# A nanobody against a LytTR family domain, mutation by mutation

How can a binder grip a surface where greasy side chains, charged groups and an exposed strand edge lie side by side? Covering the hydrophobic parts helps, but any polar group stripped of water needs a new partner. A LytTR family DNA-binding domain-containing protein from Weeksellaceae posed this problem for a nanobody (VHH). All structures and outcomes here were a model's predictions, with nothing measured in a laboratory.

Target sequence: MYDDTIKDIIQKLNPEIFFKINRKFIVNKEAVTEIIKHSSQKVEIKLFPEPEVNAEVFISKMQIAECLNWLNK

Starting nanobody: DVQLVESGGGLVNPGGSLRLSCAASGRTFSRRAMGWFRQAPGKEREFVVAISSSGSTVDAVSLEGRFTISRDNAKNTVYLQINSLRPEDTAVYYCASFFQRLDGDGIYILGVDYWGQGTLVTVSS

Here is the predicted structure of the unmutated complex.
């Protein structure tokens, strides 16, 4: 039952609510717990629930400005 | 449907403590990551603290020792203990349920899918 609800949400992704931050991650704003600017072209985000432990999560370079603007809305 | 109901808000003196509760409905809800957000007047809602289904915690507010999340899976309840309360902690506190899904192409989809109605905490000055 609970899994079916999550599948329904995924199938109806609203781009005003969800943003694809890179090839691997689609998030709503509330999943972003911290934003770490290493440089103007290297922005890391912390996510919850924590994904697999094998990589830091970065916003795709081409999406940084748009993503940061979306996060502030 | 899943429902989250917060309680425990109220008026408290500076330096005081308060424990908020969030009762959750649902058969597998105790297996979900849960969290607390707050919204002060005129400000955006902000992340406070969260707890995974396994009990690991993260907080976005660098107030070590002041905000502690815990869960009681037998009661389907999540708690927020707030210590050393300050006037700037005045806000509506919301309980939230997180989801995470890894699809077959290796894409993670993350977010909050359920919110409580909120409980008001007012810290007098």
């Amino acid at each position: 039952m609970y899994d079916d609800t999550i599948k329904d949400i995924i199938q109806k992704l609203n781009p005003e609510i969800f943003f694809k931050i890179n090839r691997k991650f689609i998030v709503n704003k509330e999943a972003v717990t911290e934003i770490i600017k290493h440089s103007s072209q290297k922005v890391e985000i912390k996510l919850f629930p924590e994904p697999e432990v094998n990589a830091e999560v970065f916003i795709s370079k081409m999406q940084i400005a748009e993503c940061l603007n979306w996060l502030n809305k | 449907d899943v429902q989250l109901v917060e309680s425990g808000g109220g008026l408290v003196n500076p330096g005081g403590s308060l424990r908020l509760s969030c009762a959750a409905s649902g058969r597998t809800f105790s297996r979900r990551a849960m969290g607390w957000f707050r919204q002060a007047p005129g400000k955006e809602r902000e992340f406070v603290v969260a707890i995974s289904s396994s009990g690991s915690t993260v907080d976005a507010v660098s107030l070590e020792g002041r905000f502690t999340i815990s869960r009681d899976n037998a009661k389907n309840t999540v708690y927020l203990q707030i210590n050393s309360l300050r006037p700037e902690d005045t806000a509506v506190y919301y309980c939230a349920s997180f989801f995470q899904r890894l699809d077959g192409d290796g894409i993670y989809i993350l977010g909050v899918d359920y919110w409580g109605q909120g409980t008001l905490v007012t810290v007098s000055s």

Numbering runs sequentially along each chain, without an antibody scheme. Each step mutated the best nanobody so far, called the reference, and was compared with it.

Initially, the binder's CDR3 loop paired its backbone with the target's Lys24, Ile26 and Asn28. Side chains from all three CDRs gathered around the target's Phe48 and Pro49, while the framework met its Glu30 and Thr33.

## Step 1: positions 32 and 99

Changing arginine 32 to glutamate and phenylalanine 99 to leucine was predicted to be damaging. Arg32, in CDR1, had made no steady contact, whereas Phe99, in CDR3, had rested against the target's Phe18. The variant could not be placed reliably, leaving the effects of charge reversal and ring loss unresolved. The starting design remained the reference.

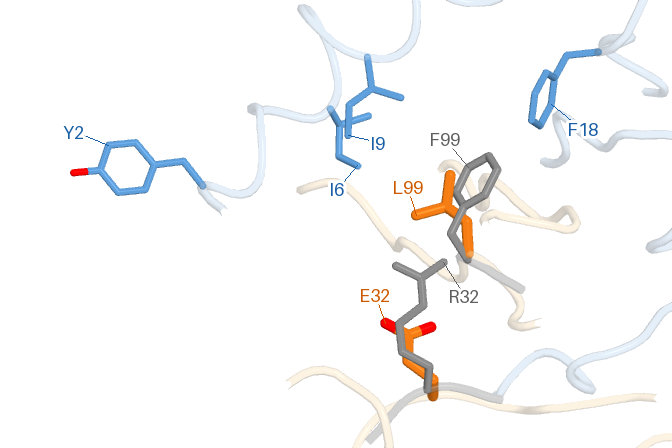
Positions 32 and 99, mutated to glutamate and leucine, near the target's Tyr2, Ile6, Ile9 and Phe18, with old side chains gray, new ones orange and target residues blue. Dashes in these pictures mark polar contacts in a single prediction; the description keeps to bonds found in a majority of the models.

## Step 2: positions 99 and 108

With phenylalanine 99 to isoleucine and tyrosine 108 to proline, predicted affinity fell sharply, and no trustworthy complex emerged. Tyr108, in CDR3, had formed backbone hydrogen bonds with the target's Lys24 and Ile26 while touching Phe25 and Pro51. Proline lacks an amide hydrogen and plausibly broke that pairing, although Ile99 may have contributed. Both were discarded.

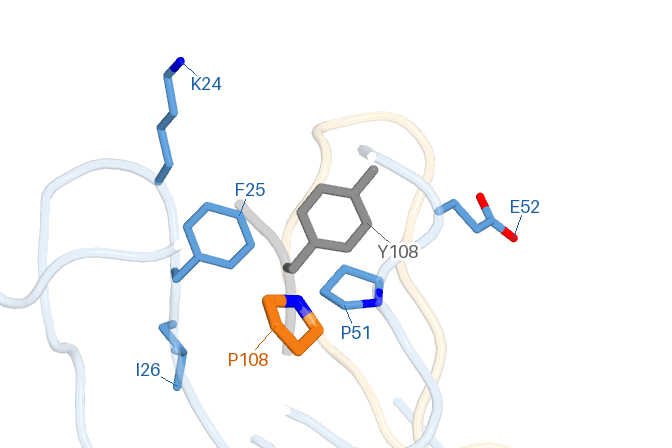
Tyrosine 108 to proline, beside the target's Lys24, Phe25, Ile26, Pro51 and Glu52.

## Step 3: positions 58 and 104

Valine 58 to leucine, together with glycine 104 to serine, raised predicted affinity. In CDR2, Val58 had touched the target's Phe48, and the longer leucine also reached Thr33. Position 104, in CDR3, had no steady contact either way, and the binder's Gln100 lost a hydrogen bond to the target's Pro49 backbone. Fuller packing by leucine was a plausible explanation, though untested alone. Both mutations entered the reference.

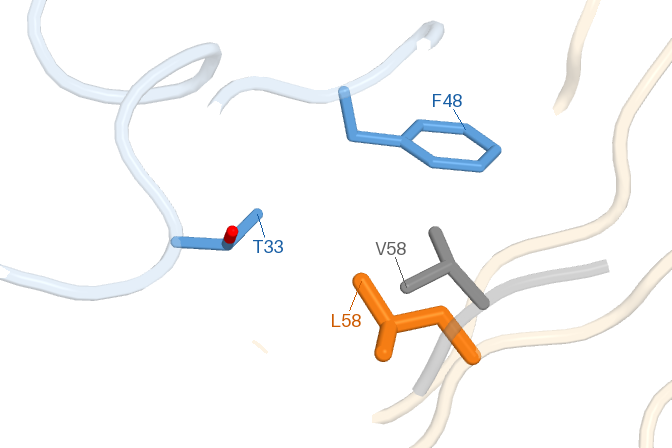
Valine 58 to leucine, with the target's Thr33 and Phe48.

## Step 4: position 98

Phenylalanine 98 to tyrosine was predicted to be advantageous and was carried forward. Both rings lay against the target's Phe48 and Pro49, while nearby in CDR3, Leu110 exchanged a contact with the target's Phe25 for one with Ala31. The added hydroxyl showed no hydrogen bond to the target, so the contacts did not clearly explain the gain.

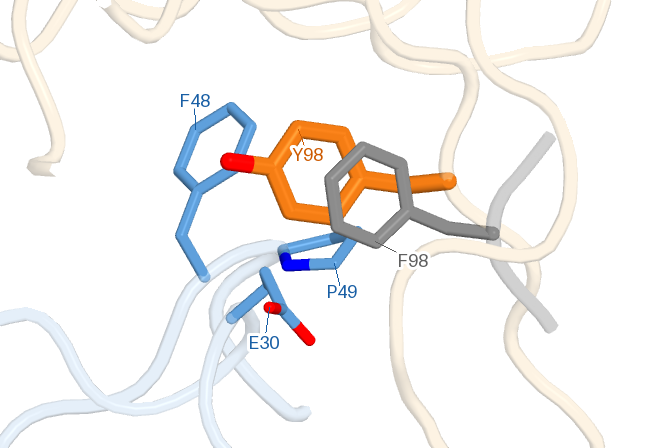
Phenylalanine 98 to tyrosine, near the target's Glu30, Phe48 and Pro49.

## Step 5: positions 110 and 111

A steep fall in predicted affinity followed leucine 110 to methionine and glycine 111 to arginine. Leu110 had bonded through its backbone to the target's Ile26 and Asn28 and nestled among Val27, Ala31, Leu47 and Pro49. Gly111 had only grazed the target's Asn28 and Ala31. The variant's placement was uncertain, but arginine may have crowded this stretch, or methionine fitted poorly. Neither was kept.

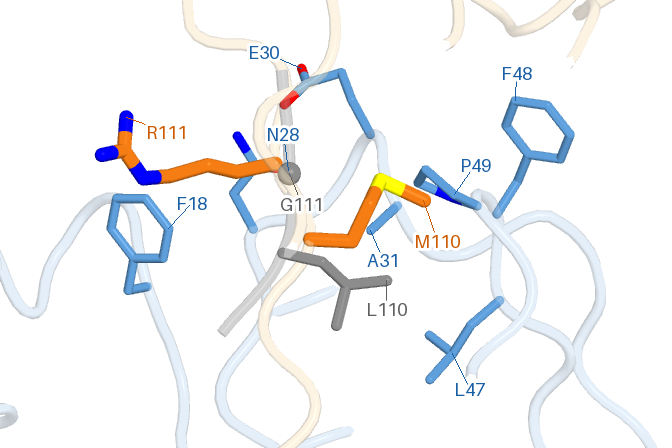
Leucine 110 to methionine and glycine 111 to arginine, laid onto the earlier design's pose near the target's Asn28, Ala31, Leu47 and Pro49.

## Step 6: positions 107 and 111

Isoleucine 107 to asparagine with glycine 111 to serine was predicted to be severely damaging and was dropped. Ile107, in CDR3, had touched the target's Ile6, Lys24 and Ile26. Asparagine kept Ile26 and hydrogen-bonded to Lys20, while Ser111 pressed against the target's Phe18 and Asn28. Meanwhile, the binder's Phe99 lost Phe18, and its Tyr108 lost Pro51 and a bond to the Glu52 backbone. The new contacts apparently could not repay these losses.

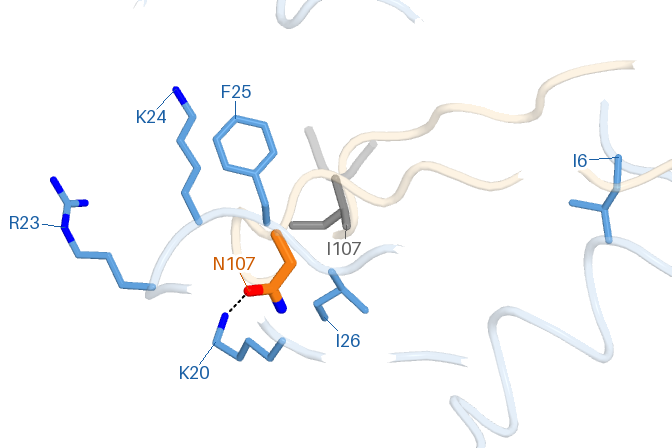
Isoleucine 107 to asparagine, among the target's Ile6, Lys20, Lys24 and Ile26.

## Step 7: positions 33 and 111

Predicted affinity fell heavily with alanine 33 to lysine and glycine 111 to alanine, so the reference stood. Ala33, in CDR1, had fitted against the target's Phe48 and Pro49, a hydrophobic spot probably ill suited to a long, charged chain. No dependable complex was modelled. Every replacement of Gly111 had now accompanied a large loss, suggesting a need for glycine, but always alongside another mutation.

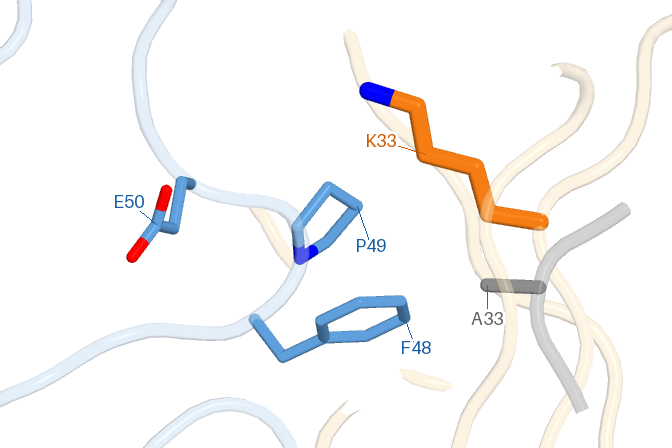
Alanine 33 to lysine, by the target's Phe48, Pro49 and Glu50.

## Step 8: position 104

Serine 104 to leucine was predicted to be tolerated. Serine had merely brushed the target's Tyr2 and Asp3, and leucine found no steady partner. The extra hydrophobic surface apparently had nothing to cover, and Ser104 stayed.

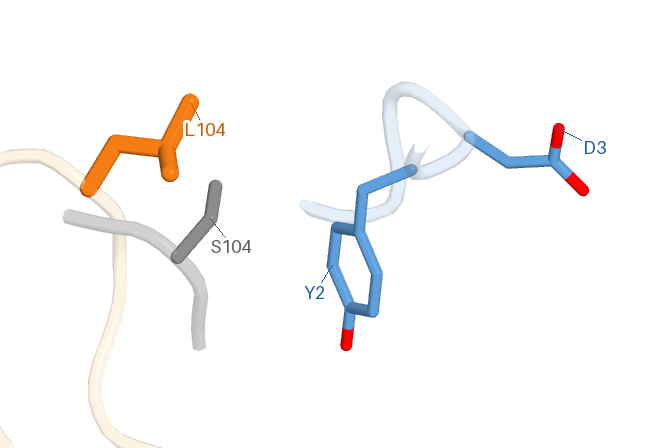
Serine 104 to leucine, near the target's Tyr2 and Asp3.

## Step 9: positions 109 and 110

Combining isoleucine 109 to glycine with leucine 110 to arginine was predicted to be highly damaging, and the binding geometry became uncertain. Ile109, in CDR3, had covered the target's Ile9 and Ile26. Glycine removed that side chain, while arginine brought charge to Leu110's hydrophobic niche. Either could have undermined the loop, and both were rejected.

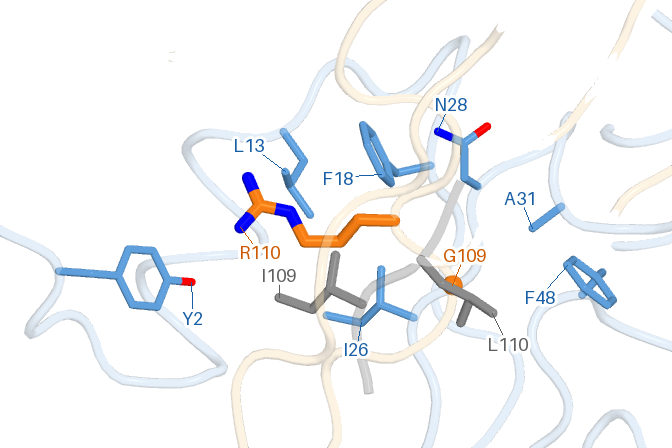
Isoleucine 109 to glycine and leucine 110 to arginine, near the target's Phe18, Ile26, Asn28 and Ala31.

## Step 10: positions 58 and 99

Leucine 58 to methionine plus phenylalanine 99 to tryptophan lowered predicted affinity, leaving the reference unchanged. Methionine preserved the contacts with the target's Thr33 and Phe48, but tryptophan met Leu13 instead of Phe18. The larger ring may have fitted less well, though methionine could have shared the blame.

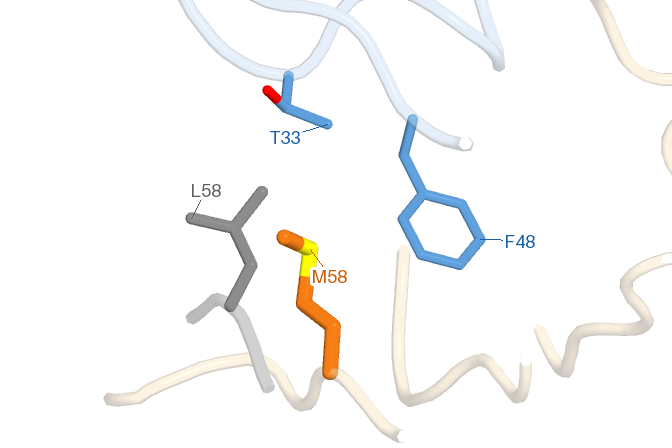
Leucine 58 to methionine, with the target's Thr33 and Phe48.

## Step 11: position 52

Serine 52 to histidine, in CDR2, left predicted affinity essentially unchanged. Serine had touched the target's Phe48, and histidine added Pro49 and a hydrogen bond to Glu50. However, the binder's Ala33 lost Pro49, so gains and losses may have cancelled. Ser52 was retained.

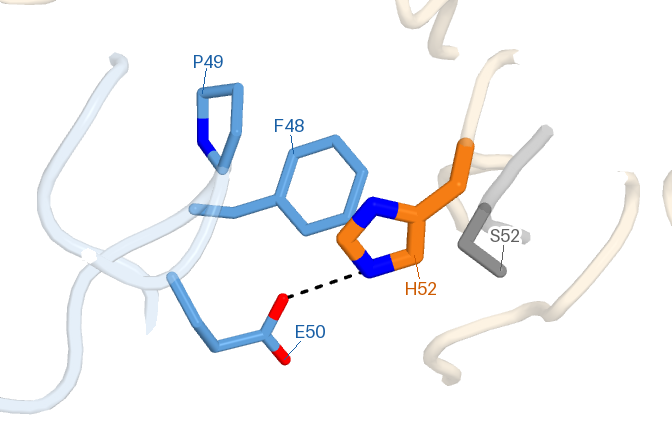
Serine 52 to histidine, beside the target's Phe48, Pro49 and Glu50.

## Step 12: positions 98 and 99

Tyrosine 98 to phenylalanine with phenylalanine 99 to leucine was predicted to be tolerated, but was not adopted. Phe98 still met the target's Phe48 and Pro49, while Leu99 gave up Phe18 and only skimmed Ile9. New contacts elsewhere, including the binder's Arg101 with the target's Ile9, may have compensated. Leu99 was thus acceptable here, casting suspicion on Glu32 in step 1, although the backgrounds differed.

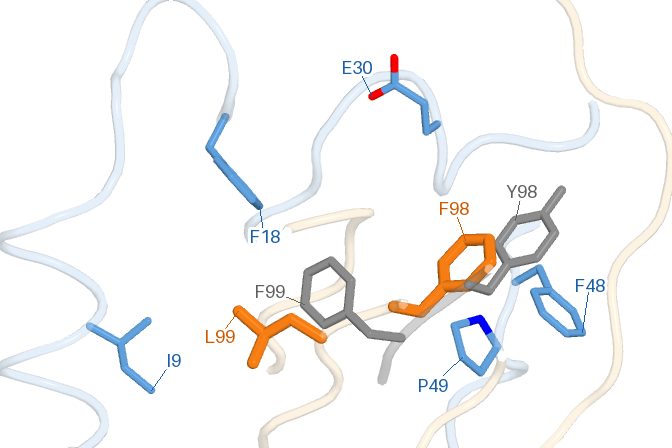
Tyrosine 98 to phenylalanine and phenylalanine 99 to leucine, near the target's Ile9, Phe18, Phe48 and Pro49.

## Step 13: positions 52 and 100

Predicted affinity rose with serine 52 to lysine and glutamine 100 to leucine. Lysine kept the contact with the target's Phe48 and formed a salt bridge with Glu50. In CDR3, where glutamine had made only glancing contacts, leucine settled against the target's Pro49 and Pro51. Charge pairing and hydrophobic packing could each have helped, despite the binder's Tyr108 losing its bond to the Glu52 backbone. Both joined the reference.

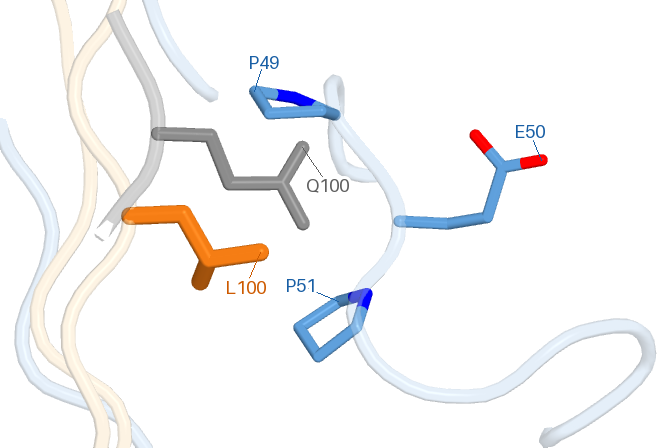
Glutamine 100 to leucine, alongside the target's Pro49, Glu50 and Pro51.

## Step 14: position 50

Alanine 50 to phenylalanine, in CDR2, was predicted to be damaging. The ring touched the target's Phe48, as alanine had, but the binder's Leu58 lost Thr33 and Phe48, and its Ala33 lost Pro49. The bulk seemed to displace useful neighbours, and alanine stayed.

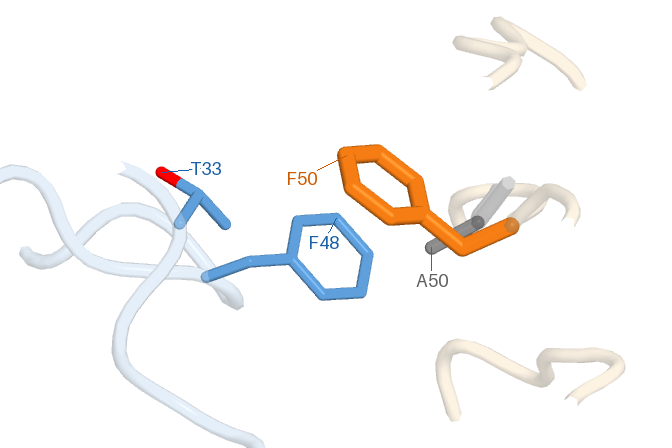
Alanine 50 to phenylalanine, near the target's Thr33 and Phe48.

## Step 15: positions 99 and 103

After phenylalanine 99 to histidine and aspartate 103 to lysine, predicted affinity fell substantially. His99 lost the target's Phe18 and found no steady replacement, while position 103, in CDR3, moved from the target's Ile6 to Ile9. The binder shifted, pulling its Phe47 from Thr33 and its Leu100 from Pro51. Either the more polar ring or the reversed charge could have been responsible, and neither was kept.

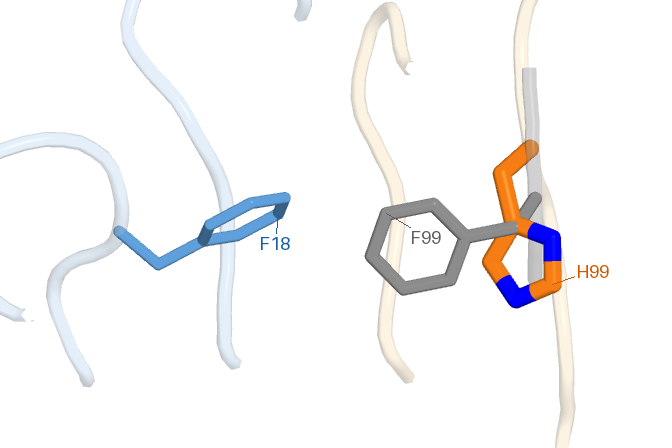
Phenylalanine 99 to histidine, with the target's Phe18.

## Step 16: positions 98 and 108

Tyrosine 98 to histidine and tyrosine 108 to phenylalanine were together predicted to be strongly damaging and were discarded. Both new rings kept their predecessors' partners, and the backbone pairing survived. Elsewhere, the binder's Arg45 lost its salt bridge to the target's Glu30, and its Leu110 lost Pro51. These modest changes did not readily explain so large a fall.

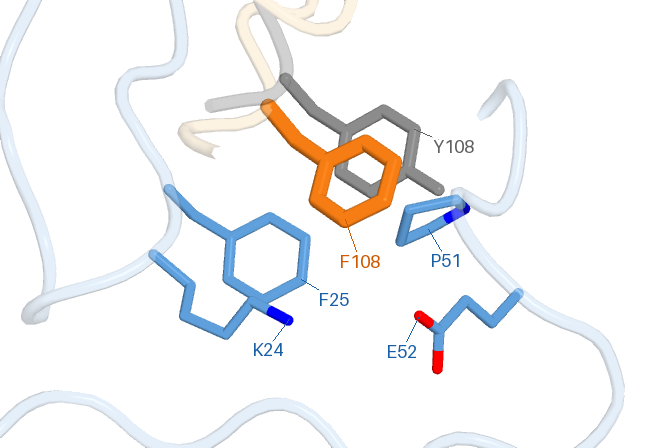
Tyrosine 108 to phenylalanine, among the target's Lys24, Phe25, Pro51 and Glu52.

## Step 17: positions 52 and 101

Lysine 52 to arginine with arginine 101 to proline was predicted to be tolerated, without displacing the reference. Arg52 preserved the salt bridge to the target's Glu50, suggesting that either cation could serve. In CDR3, Pro101 gave up the target's Ile6, which the binder's Ser104 picked up. The bridge from the binder's Arg45 to Glu30 also vanished, so its loss alone probably did not explain step 16.

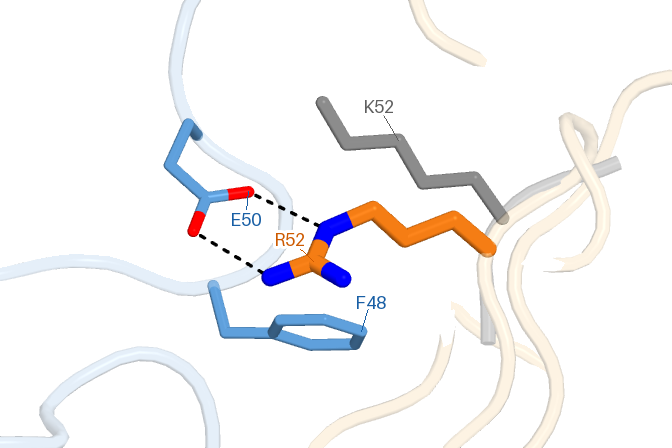
Lysine 52 to arginine, beside the target's Phe48 and Glu50.

## What this target wants from a binder

The best design came from step 13 and carried Lys52, Leu58, Tyr98, Leu100 and Ser104. Its interface was modelled confidently, and its predicted affinity was far above that of the start.

Final nanobody: DVQLVESGGGLVNPGGSLRLSCAASGRTFSRRAMGWFRQAPGKEREFVVAIKSSGSTLDAVSLEGRFTISRDNAKNTVYLQINSLRPEDTAVYYCASYFLRLDSDGIYILGVDYWGQGTLVTVSS

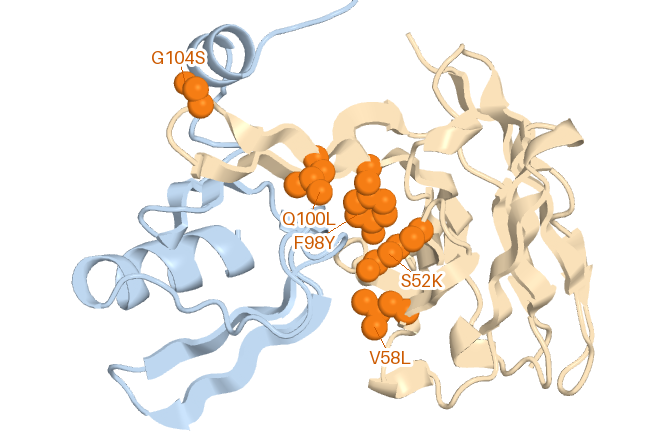
The whole final complex, with the target pale blue, the binder pale orange and side chains differing from the start as orange spheres.

The predictions favored a CDR3 whose backbone at Tyr108 and Leu110 paired with the target's Lys24, Ile26 and Asn28, supported by hydrophobic Ile107, Ile109 and Leu110 and by glycine at 111. Around the target's Phe48, Pro49 and Pro51, they favored small residues at binder positions 33 and 50, leucine at 58 and 100, and tyrosine at 98. A positive side chain at 52 suited the target's Glu50, and phenylalanine at 99 suited its Phe18, though leucine was tolerated in one setting. The binder's framework residues Phe37, Arg45 and Trp115 met the target's Glu30 but were never mutated.

The predictions disfavored bulk at binder position 50. Less certainly, because the mutations came in pairs, they argued against proline at 108, stripping the side chain from 109, enlarging Gly111, and placing polar or charged groups at 33, 98, 99, 107 or 110.